Side-chain preferences of an antibody Fv against an XRE family regulator

The target is a bacterial transcriptional regulator of the XRE family, whose members typically recognize DNA through a helix-turn-helix motif. The site considered here comprises short helices and their adjoining loops.

Target sequence: MITELGKHLRKIRIDHGEILKNMADKLGVTSSFLSAVEIGKRNIPDGWIDNISQWYDLDQSETQALKEEAALAVTSTKINLINAGSKQRNAALIFARNFGDLSDEEAQVILNMFKGRS

The binder is an antibody Fv with heavy-chain (HC) and light-chain (LC) variable domains, each numbered sequentially. Residues without a chain label belong to the target.

Starting design: VH: QVQLVESGGGLIQPGGSLRLSCAVSGFTFSELDMTWVRQAPGKGLEWVSVITTTGTTYYADSVVGRFTISRDNSKNTLYLQMNSLRAEDTAVYYCASLYFDEDTGEDEDYWGQGTLVTVSS VL: DIQMTQSPSTLSASVGDRVTITCRASQSDDIAVAWYQQKPGKAPKLLIYDDDELQSGVPSRFSGSGSGTEFTLTISSLQPDDFATYYCQQLGNYESFTFGQGTKVDIK

Structure prediction before any mutation:
Amino acid sequence: MITELGKHLRKIRIDHGEILKNMADKLGVTSSFLSAVEIGKRNIPDGWIDNISQWYDLDQSETQALKEEAALAVTSTKINLINAGSKQRNAALIFARNFGDLSDEEAQVILNMFKGRS
Amino acid sequence: QVQLVESGGGLIQPGGSLRLSCAVSGFTFSELDMTWVRQAPGKGLEWVSVITTTGTTYYADSVVGRFTISRDNSKNTLYLQMNSLRAEDTAVYYCASLYFDEDTGEDEDYWGQGTLVTVSS
Amino acid sequence: DIQMTQSPSTLSASVGDRVTITCRASQSDDIAVAWYQQKPGKAPKLLIYDDDELQSGVPSRFSGSGSGTEFTLTISSLQPDDFATYYCQQLGNYESFTFGQGTKVDIK
């Protein structure tokens, strides 16, 4: 089933007279790979939204909409612990174990902790 | 029925040049990404090059600068121009195609039987 | 080029065994993996595409799994027709459609 991100990417292509292969070629990936991103099987790779925004001359509002749609399409994410201290490692592990049980209020607290960080 | 038929292989001296062809029938050639894959005797598969449906080309590091992939959609033919050939280029060269069916979401591949290139003094 | 490191290089197995072959990519960006079976004197045959999708006509005893940099082909119960050489290939990133070096599955 196509995601909101995928629907948006298709609209961008339609507005520019393109087919799937045209966008995939610009991204340097196979059509199969791009299709997998659009249906949510794969997370959108880093840098794609910025590249698409530049190539298709998207304004800030449309670019932000793509970023929000990409975030909603994510089914998993990794926390790199290579340089983490013991407290950071323990916090990450407890977070991962309990994330599925967070309330919206608890999630908002976490979002507020990182406000202004990219 | 999709068929891919390679030709142009043979014996050549080091430093020489050779042009391979791959004739494609039974499919709309312009819809296929086309690749060359080689296999040295007793060895594994090695990707050589790809040309997309839009004409963009990519090469393995081992052949970049010496080999040129091209296609002629009017003749349903894929080509590989091989220059500055070396002994390590000795292999069976396969042409292969990749097709992504947007309607089914499936990848399909098609392979030729291969053509032997031998680079020997 | 993206390196695809396949292991083991060879294995011996009996009919009925569960066989697992692994493939590790040298990067995680834009990786999609296909798996092929090749018998002597023949062109390769696609088994699995897009990491885990079974090609039409391939027996269900074959399965693919993995993500990121680690990918696995599994044969749940090895059959006589499965003694062959297997290859992984990167097919996401056009810049490098690299194959692994292959895994030969021999009869024990």
């Amino acid at each position: 089933m196509i995601t909101e991100l995928g629907k948006h990417l298709r609209k961008i292509r339609i507005d520019h007279g393109e087919i799937l292969k045209n966008m995939a070629d610009k991204l340097g990936v196979t059509s199969s790979f791009l299709s997998a991103v659009e249906i949510g099987k794969r997370n959108i790779p880093d840098g794609w939204i910025d590249n698409i925004s530049q190539w298709y001359d998207l304004d800030q509002s449309e670019t932000q909409a793509l970023k929000e749609e990409a975030a909603l399409a994510v089914t998993s994410t990794k926390i790199n612990l290579i340089n983490a201290g013991s407290k950071q490692r323990n916090a990450a592990l407890i977070f991962a174990r309990n994330f599925g049980d967070l309330s919206d209020e608890e999630a908002q607290v976490i979002l507020n902790m990182f406000k202004g960080r990219s | 029925q999709v068929q891919l038929v390679e030709s142009g292989g043979g014996l050549i001296q080091p430093g020489g040049s050779l042009r391979l062809s791959c004739a494609v029938s039974g499919f709309t050639f312009s819809e296929l990404d086309m690749t060359w894959v080689r296999q040295a005797p007793g060895k594994g598969l090695e990707w050589v090059s790809v040309i997309t449906t839009t004409g963009t080309t990519y090469y393995a590091d081992s052949v970049v600068g010496r080999f040129t992939i091209s296609r002629d959609n009017s003749k349903n033919t894929l080509y590989l121009q091989m220059n500055s050939l070396r002994a390590e280029d000795t292999a069976v060269y396969y042409c292969a195609s990749l097709y992504f069916d947007e309607d089914t979401g499936e990848d399909e591949d098609y392979w030729g039987q291969g053509t032997l290139v031998t680079v020997s003094s | 080029d993206i390196q695809m490191t396949q292991s083991p290089s060879t294995l011996s197995a009996s009919v009925g065994d569960r066989v697992t072959i692994t493939c590790r990519a040298s990067q995680s960006d834009d990786i999609a993996v296909a798996w092929y079976q090749q018998k002597p004197g023949k062109a390769p045959k696609l088994l699995i595409y897009d990491d885990d999708e079974l090609q039409s006509g391939v027996p269900s005893r074959f399965s693919g799994s993995g993500s990121g940099t680690e990918f696995t082909l599994t044969i749940s119960s090895l059959q006589p027709d499965d003694f062959a050489t297997y290859y992984c290939q990167q097919l996401g990133n056009y810049e490098s459609f690299t194959f692994g070096q292959g895994t030969k599955v021999d009869i024990k």

All structures and outcomes below come from a computational model and have not been tested by experiment. Each trial makes a mutation in the parent sequence, the best design up to that point, and is compared with it.

The first trial is HC E31Y, in CDR-H1, where the glutamate only grazes Lys21. Predicted affinity is essentially unchanged. The tyrosine finds no stable partner, suggesting a peripheral position. Elsewhere, LC Tyr94 gains a hydrogen bond to Lys21.

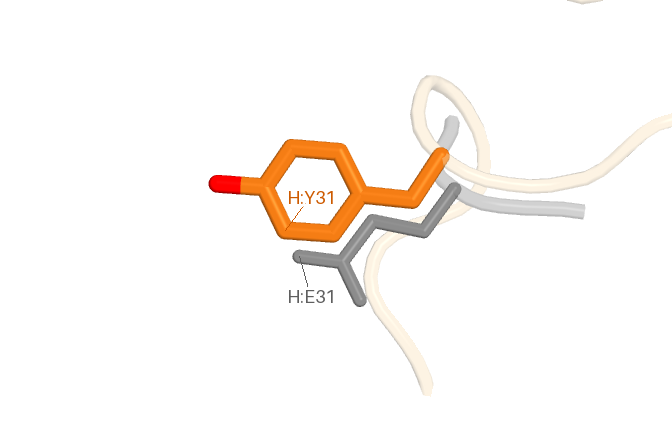
HC E31Y, with the old side chain gray and the new one orange; target residues, blue in these close-ups, are too distant to be drawn here. Each close-up shows one of several predicted models, with close polar atoms joined by dashes; the text counts only contacts that most of the models share.

LC Y94P replaces a CDR-L3 tyrosine that lies against Gly28, Val29 and Thr30 and forms a main-chain hydrogen bond with Gly28. The variant performs about as well as the parent sequence in silico. Proline retains only the Val29 contact, and HC Thr53 stops packing against Lys21. The contacts do not explain why these losses cost so little.

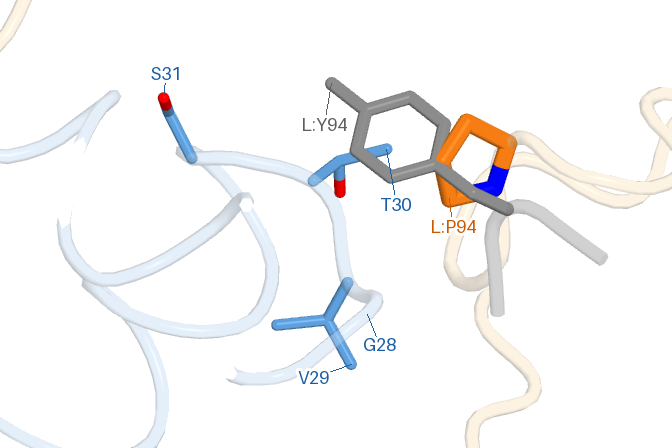
LC Y94P with Gly28, Val29, Thr30 and Ser31.

In CDR-H3, HC Phe100 rests on a helical surface formed by Leu20, Ser31, Ser32 and Ser35. HC F100M gives a poorer predicted binder. Methionine reaches the same residues, and the bond from LC Tyr94 to Lys21 appears again. A flexible chain probably covers this surface less effectively than a flat, rigid ring.

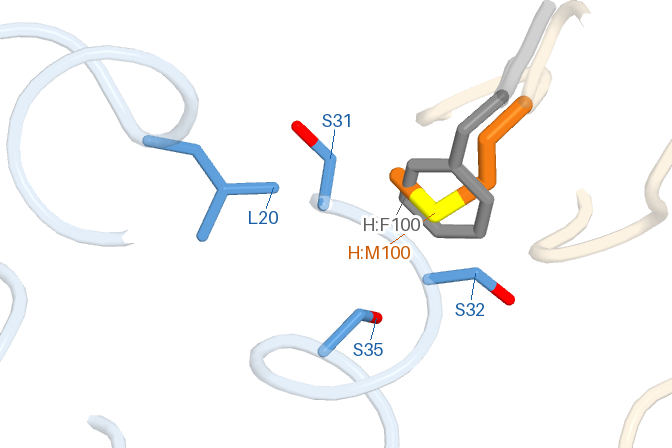
HC F100M with Leu20, Ser31, Ser32 and Ser35.

HC T56M removes a CDR-H2 hydroxyl from a residue that hydrogen-bonds to Asp25. Predicted affinity stays about level. Methionine packs against Asp25 instead, which may offset the lost bond, and LC Tyr94 again bonds to Lys21.

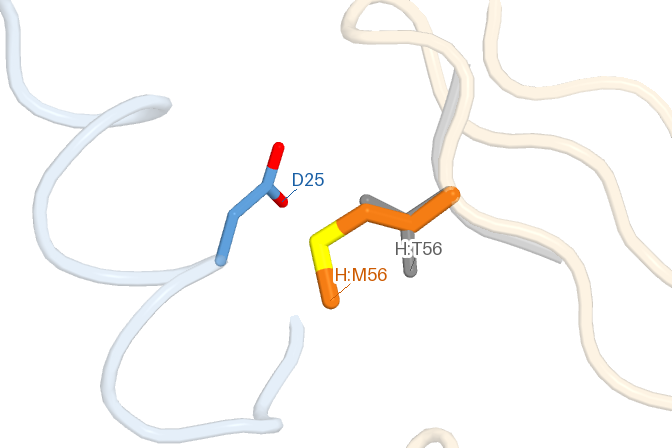
HC T56M with Asp25.

Nearby, HC Thr54 also hydrogen-bonds to Asp25, and HC T54G deletes its side chain. The model finds little difference. Glycine scarcely reaches Asp25, while the bond from LC Tyr94 to Lys21 recurs. The threonine's hydrogen bond seems to add little, perhaps because water can satisfy the aspartate equally well.

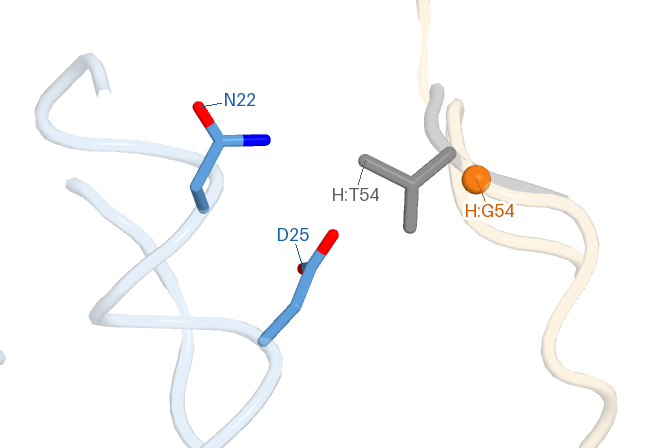
HC T54G with Asn22 and Asp25.

HC F100L puts a branched aliphatic group in place of the ring covering Leu20, Ser31, Ser32 and Ser35. It underperforms in silico. Leucine packs only against Ser31, so hydrophobicity without the ring's breadth appears insufficient. LC Tyr94 bonds to Lys21 here too; having accompanied both ties and losses, that bond says little about the outcome.

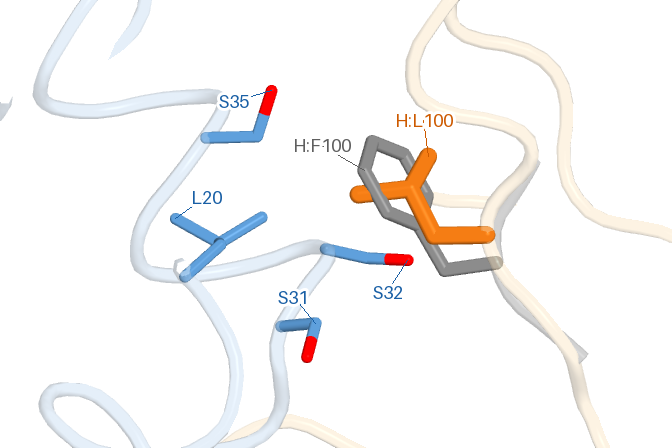
HC F100L with Leu20, Ser31, Ser32 and Ser35.

HC D107Y changes a CDR-H3 aspartate that hydrogen-bonds to Ser32. Predicted affinity is lower. Tyrosine also bonds to Ser32 and packs against it as well, so the contacts offer no explanation. The added bulk or the missing negative charge may be responsible.

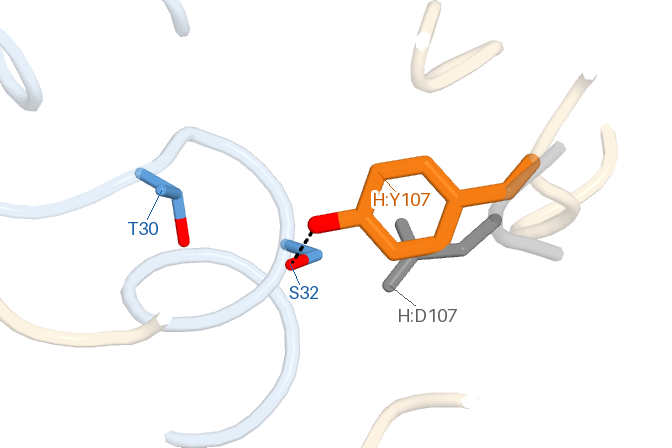
HC D107Y with Thr30 and Ser32.

LC Gly92, in CDR-L3, pairs its backbone with that of Thr30. With LC G92S, predicted binding is much the same. Serine keeps the hydrogen bond and touches Phe33, LC Asp30 shifts from Val29 to Pro45, and LC Tyr94 bonds to Lys21. There seems to be room for a small side chain.

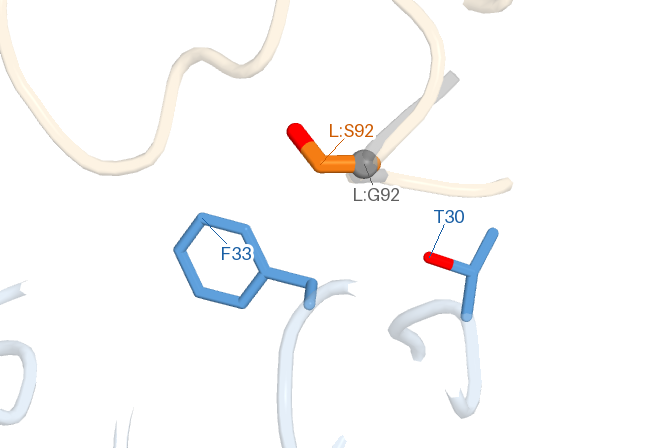
LC G92S with Thr30 and Phe33.

LC I31L exchanges isomers at a CDR-L1 residue that makes a backbone hydrogen bond to Arg42. The result is a poorer predicted binder. That bond survives, and although LC Asp30 loses Val29, it did so without penalty in LC G92S. Isoleucine's branching close to the backbone may better support the loop's shape.

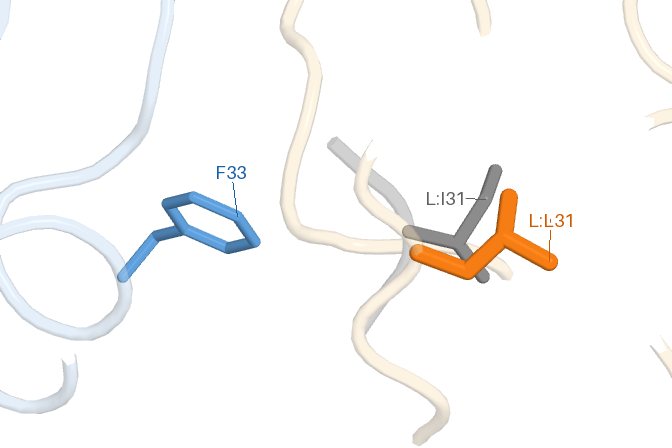
LC I31L with Phe33.

LC D52N neutralizes a CDR-L2 aspartate that forms a salt bridge with Lys41. The variant and the parent sequence are comparable in silico. Asparagine hydrogen-bonds to Lys41, and LC Tyr94 once more bonds to Lys21. The charge is probably dispensable because LC Asp50 and LC Glu53 also pair with Lys41.

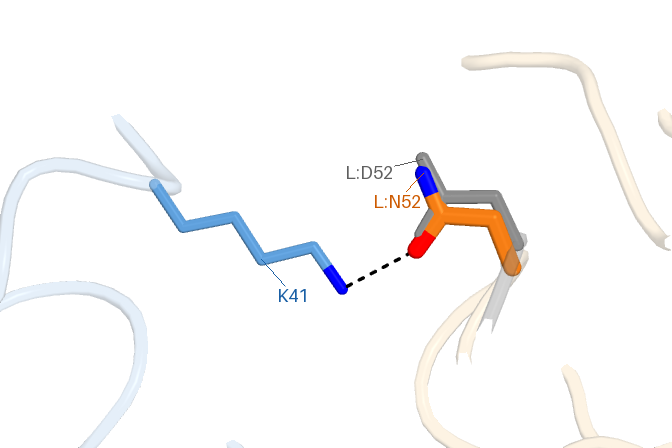
LC D52N with Lys41.

HC F100I substitutes isoleucine for the ring over Leu20, Ser31, Ser32 and Ser35. Predicted affinity is far lower. Isoleucine contacts Ser31 and Ser32 but misses Leu20 and Ser35. Since leucine touches less yet suffers less, lost coverage is unlikely to be the whole reason; branching at the beta carbon may also strain the loop.

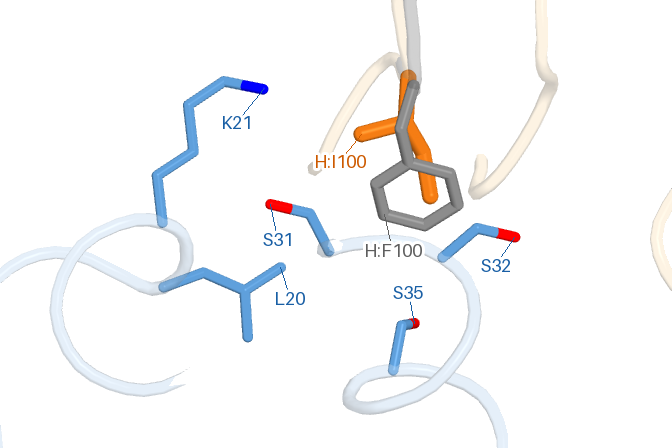
HC F100I with Leu20, Lys21, Ser31, Ser32 and Ser35.

HC T54L introduces a larger, nonpolar side chain where threonine hydrogen-bonds to Asp25. This is a better predicted binder, and it becomes the parent sequence. Leucine lies across Lys21, Asn22 and Asp25, while HC Thr52 picks up a hydrogen bond to Asp25. Even polar residues offer carbon surface, and covering it likely helps, particularly when a neighbor satisfies the carboxylate. Glycine, which also gave up the hydroxyl, offered no such packing.

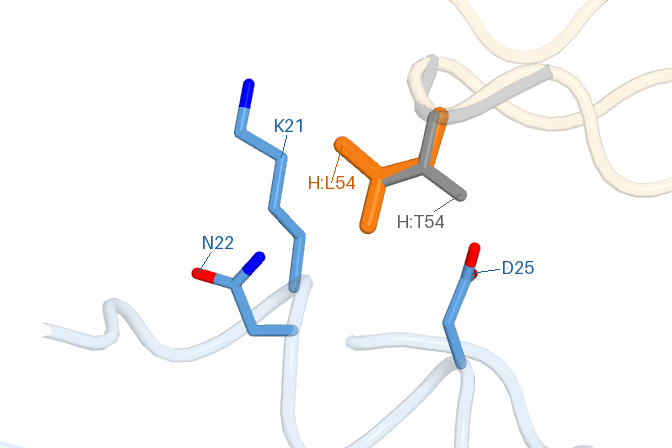
HC T54L with Lys21, Asn22 and Asp25.

LC G92N places an amide side chain on the glycine whose backbone bonds to Thr30. It underperforms by a wide margin in silico. Asparagine merely brushes Val29 and Phe33, the backbone bonds from LC positions 91 and 92 to Thr30 both disappear, and HC Thr52 loses its bond to Asp25. A space that admits serine is probably too tight for asparagine, which would push the loops apart.

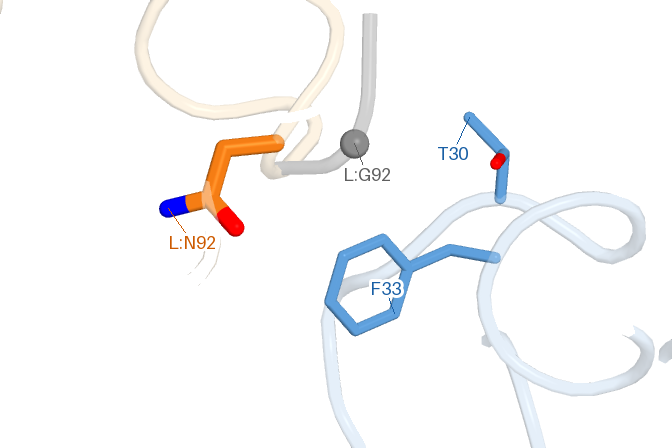
LC G92N with Thr30 and Phe33.

HC T53S removes a methyl group from a CDR-H2 residue that now has only marginal contact with Lys21. Predicted affinity is higher, and the mutation is carried forward. Serine's contact is just as marginal, leaving the gain unexplained by the interface. The smaller residue may let the loop settle more comfortably beside HC Leu54.

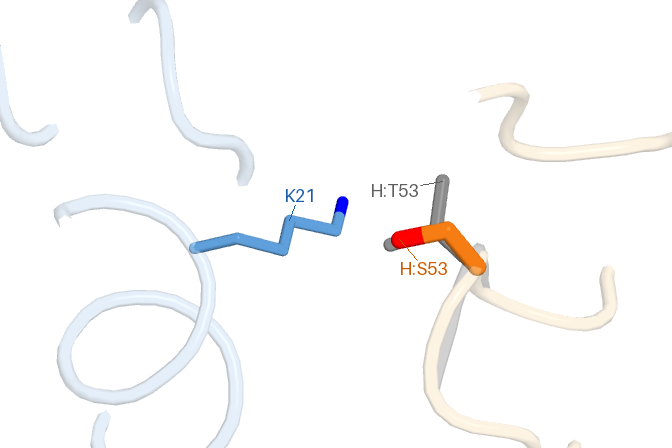
HC T53S with Lys21.

In the current parent sequence, LC Tyr94 hydrogen-bonds to Lys21, pairs its backbone with Gly28, and packs against Gly28, Val29 and Thr30. LC Y94F leaves predicted affinity about where it was. Phenylalanine preserves everything but the Lys21 bond, supporting the inference that the hydroxyl contributes little.

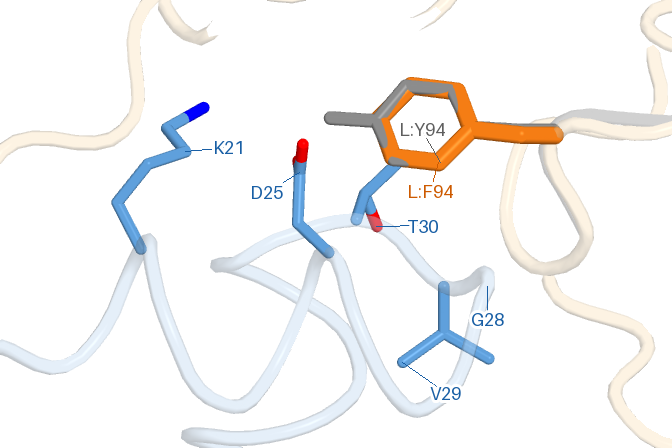
LC Y94F with Lys21, Asp25, Gly28, Val29 and Thr30.

LC N93Y enlarges a CDR-L3 residue that hardly touches Gly28. The variant outperforms the parent sequence in silico and replaces it. Tyrosine packs against Val29 and Phe33, while LC Asp30 gives up its Val29 contact. An aromatic ring is plausibly a better cover for this hydrophobic patch than a carboxylate.

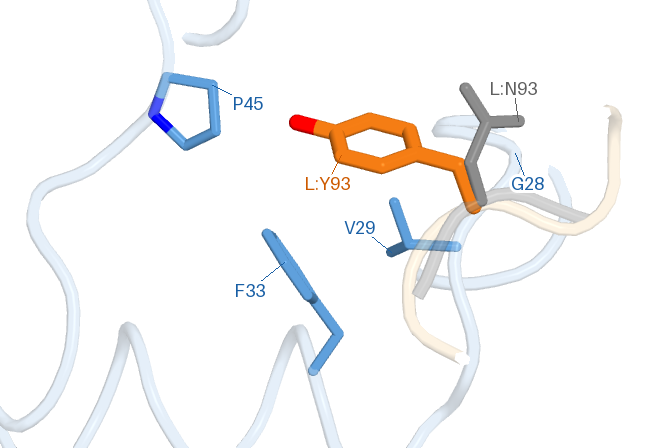
LC N93Y with Gly28, Val29, Phe33 and Pro45.

HC F100Y adds a hydroxyl to the ring lying on Leu20, Ser31, Ser32 and Ser35. Predicted binding neither improves nor worsens appreciably, so phenylalanine stays. Tyrosine keeps the packing and adds a hydrogen bond to Ser35. Set beside methionine, leucine and isoleucine, this suggests that the aromatic ring is what matters.

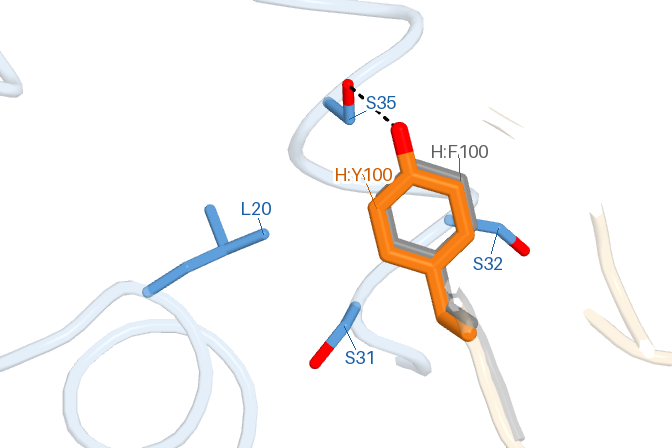
HC F100Y with Leu20, Ser31, Ser32 and Ser35.

The best design overall carries HC T53S + HC T54L + LC N93Y. It is a far better predicted binder than the starting design, and its interface is modelled with confidence.

Final design: VH: QVQLVESGGGLIQPGGSLRLSCAVSGFTFSELDMTWVRQAPGKGLEWVSVITSLGTTYYADSVVGRFTISRDNSKNTLYLQMNSLRAEDTAVYYCASLYFDEDTGEDEDYWGQGTLVTVSS VL: DIQMTQSPSTLSASVGDRVTITCRASQSDDIAVAWYQQKPGKAPKLLIYDDDELQSGVPSRFSGSGSGTEFTLTISSLQPDDFATYYCQQLGYYESFTFGQGTKVDIK

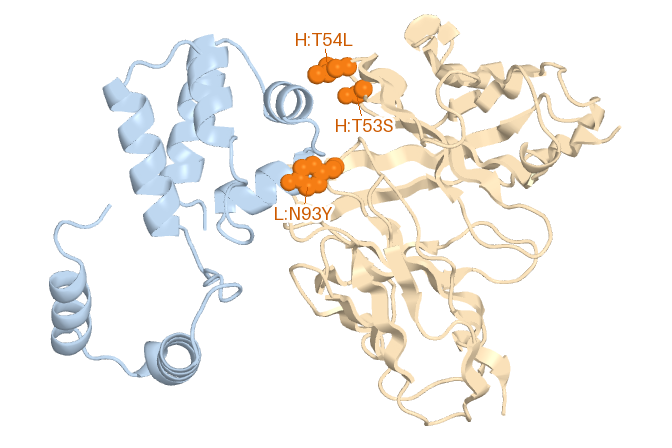
The final complex, with the target pale blue, the binder pale orange and the side chains that differ from the start shown as orange spheres.

For this target, the predictions favor an aromatic ring at HC 100 over Leu20 and the serines, leucine at HC 54 across Lys21, Asn22 and Asp25, and tyrosine at LC 93 against Val29 and Phe33. They prefer serine to threonine at HC 53, and glycine or serine at LC 92, where the backbone meets Thr30. Acidic residues complement the target's basic ones: HC Asp33 pairs with Lys21, and LC Asp30 and the CDR-L2 cluster with Lys41 or Arg42. Of these, only LC Asp52 was varied, and its charge appears optional. HC 31, HC 56 and LC 94 tolerate the replacements tried, and individual side-chain hydrogen bonds often make little predicted difference. The substitutions to avoid, on this model, are aliphatic residues at HC 100, especially isoleucine, together with asparagine at LC 92, tyrosine for HC Asp107 and leucine for LC Ile31.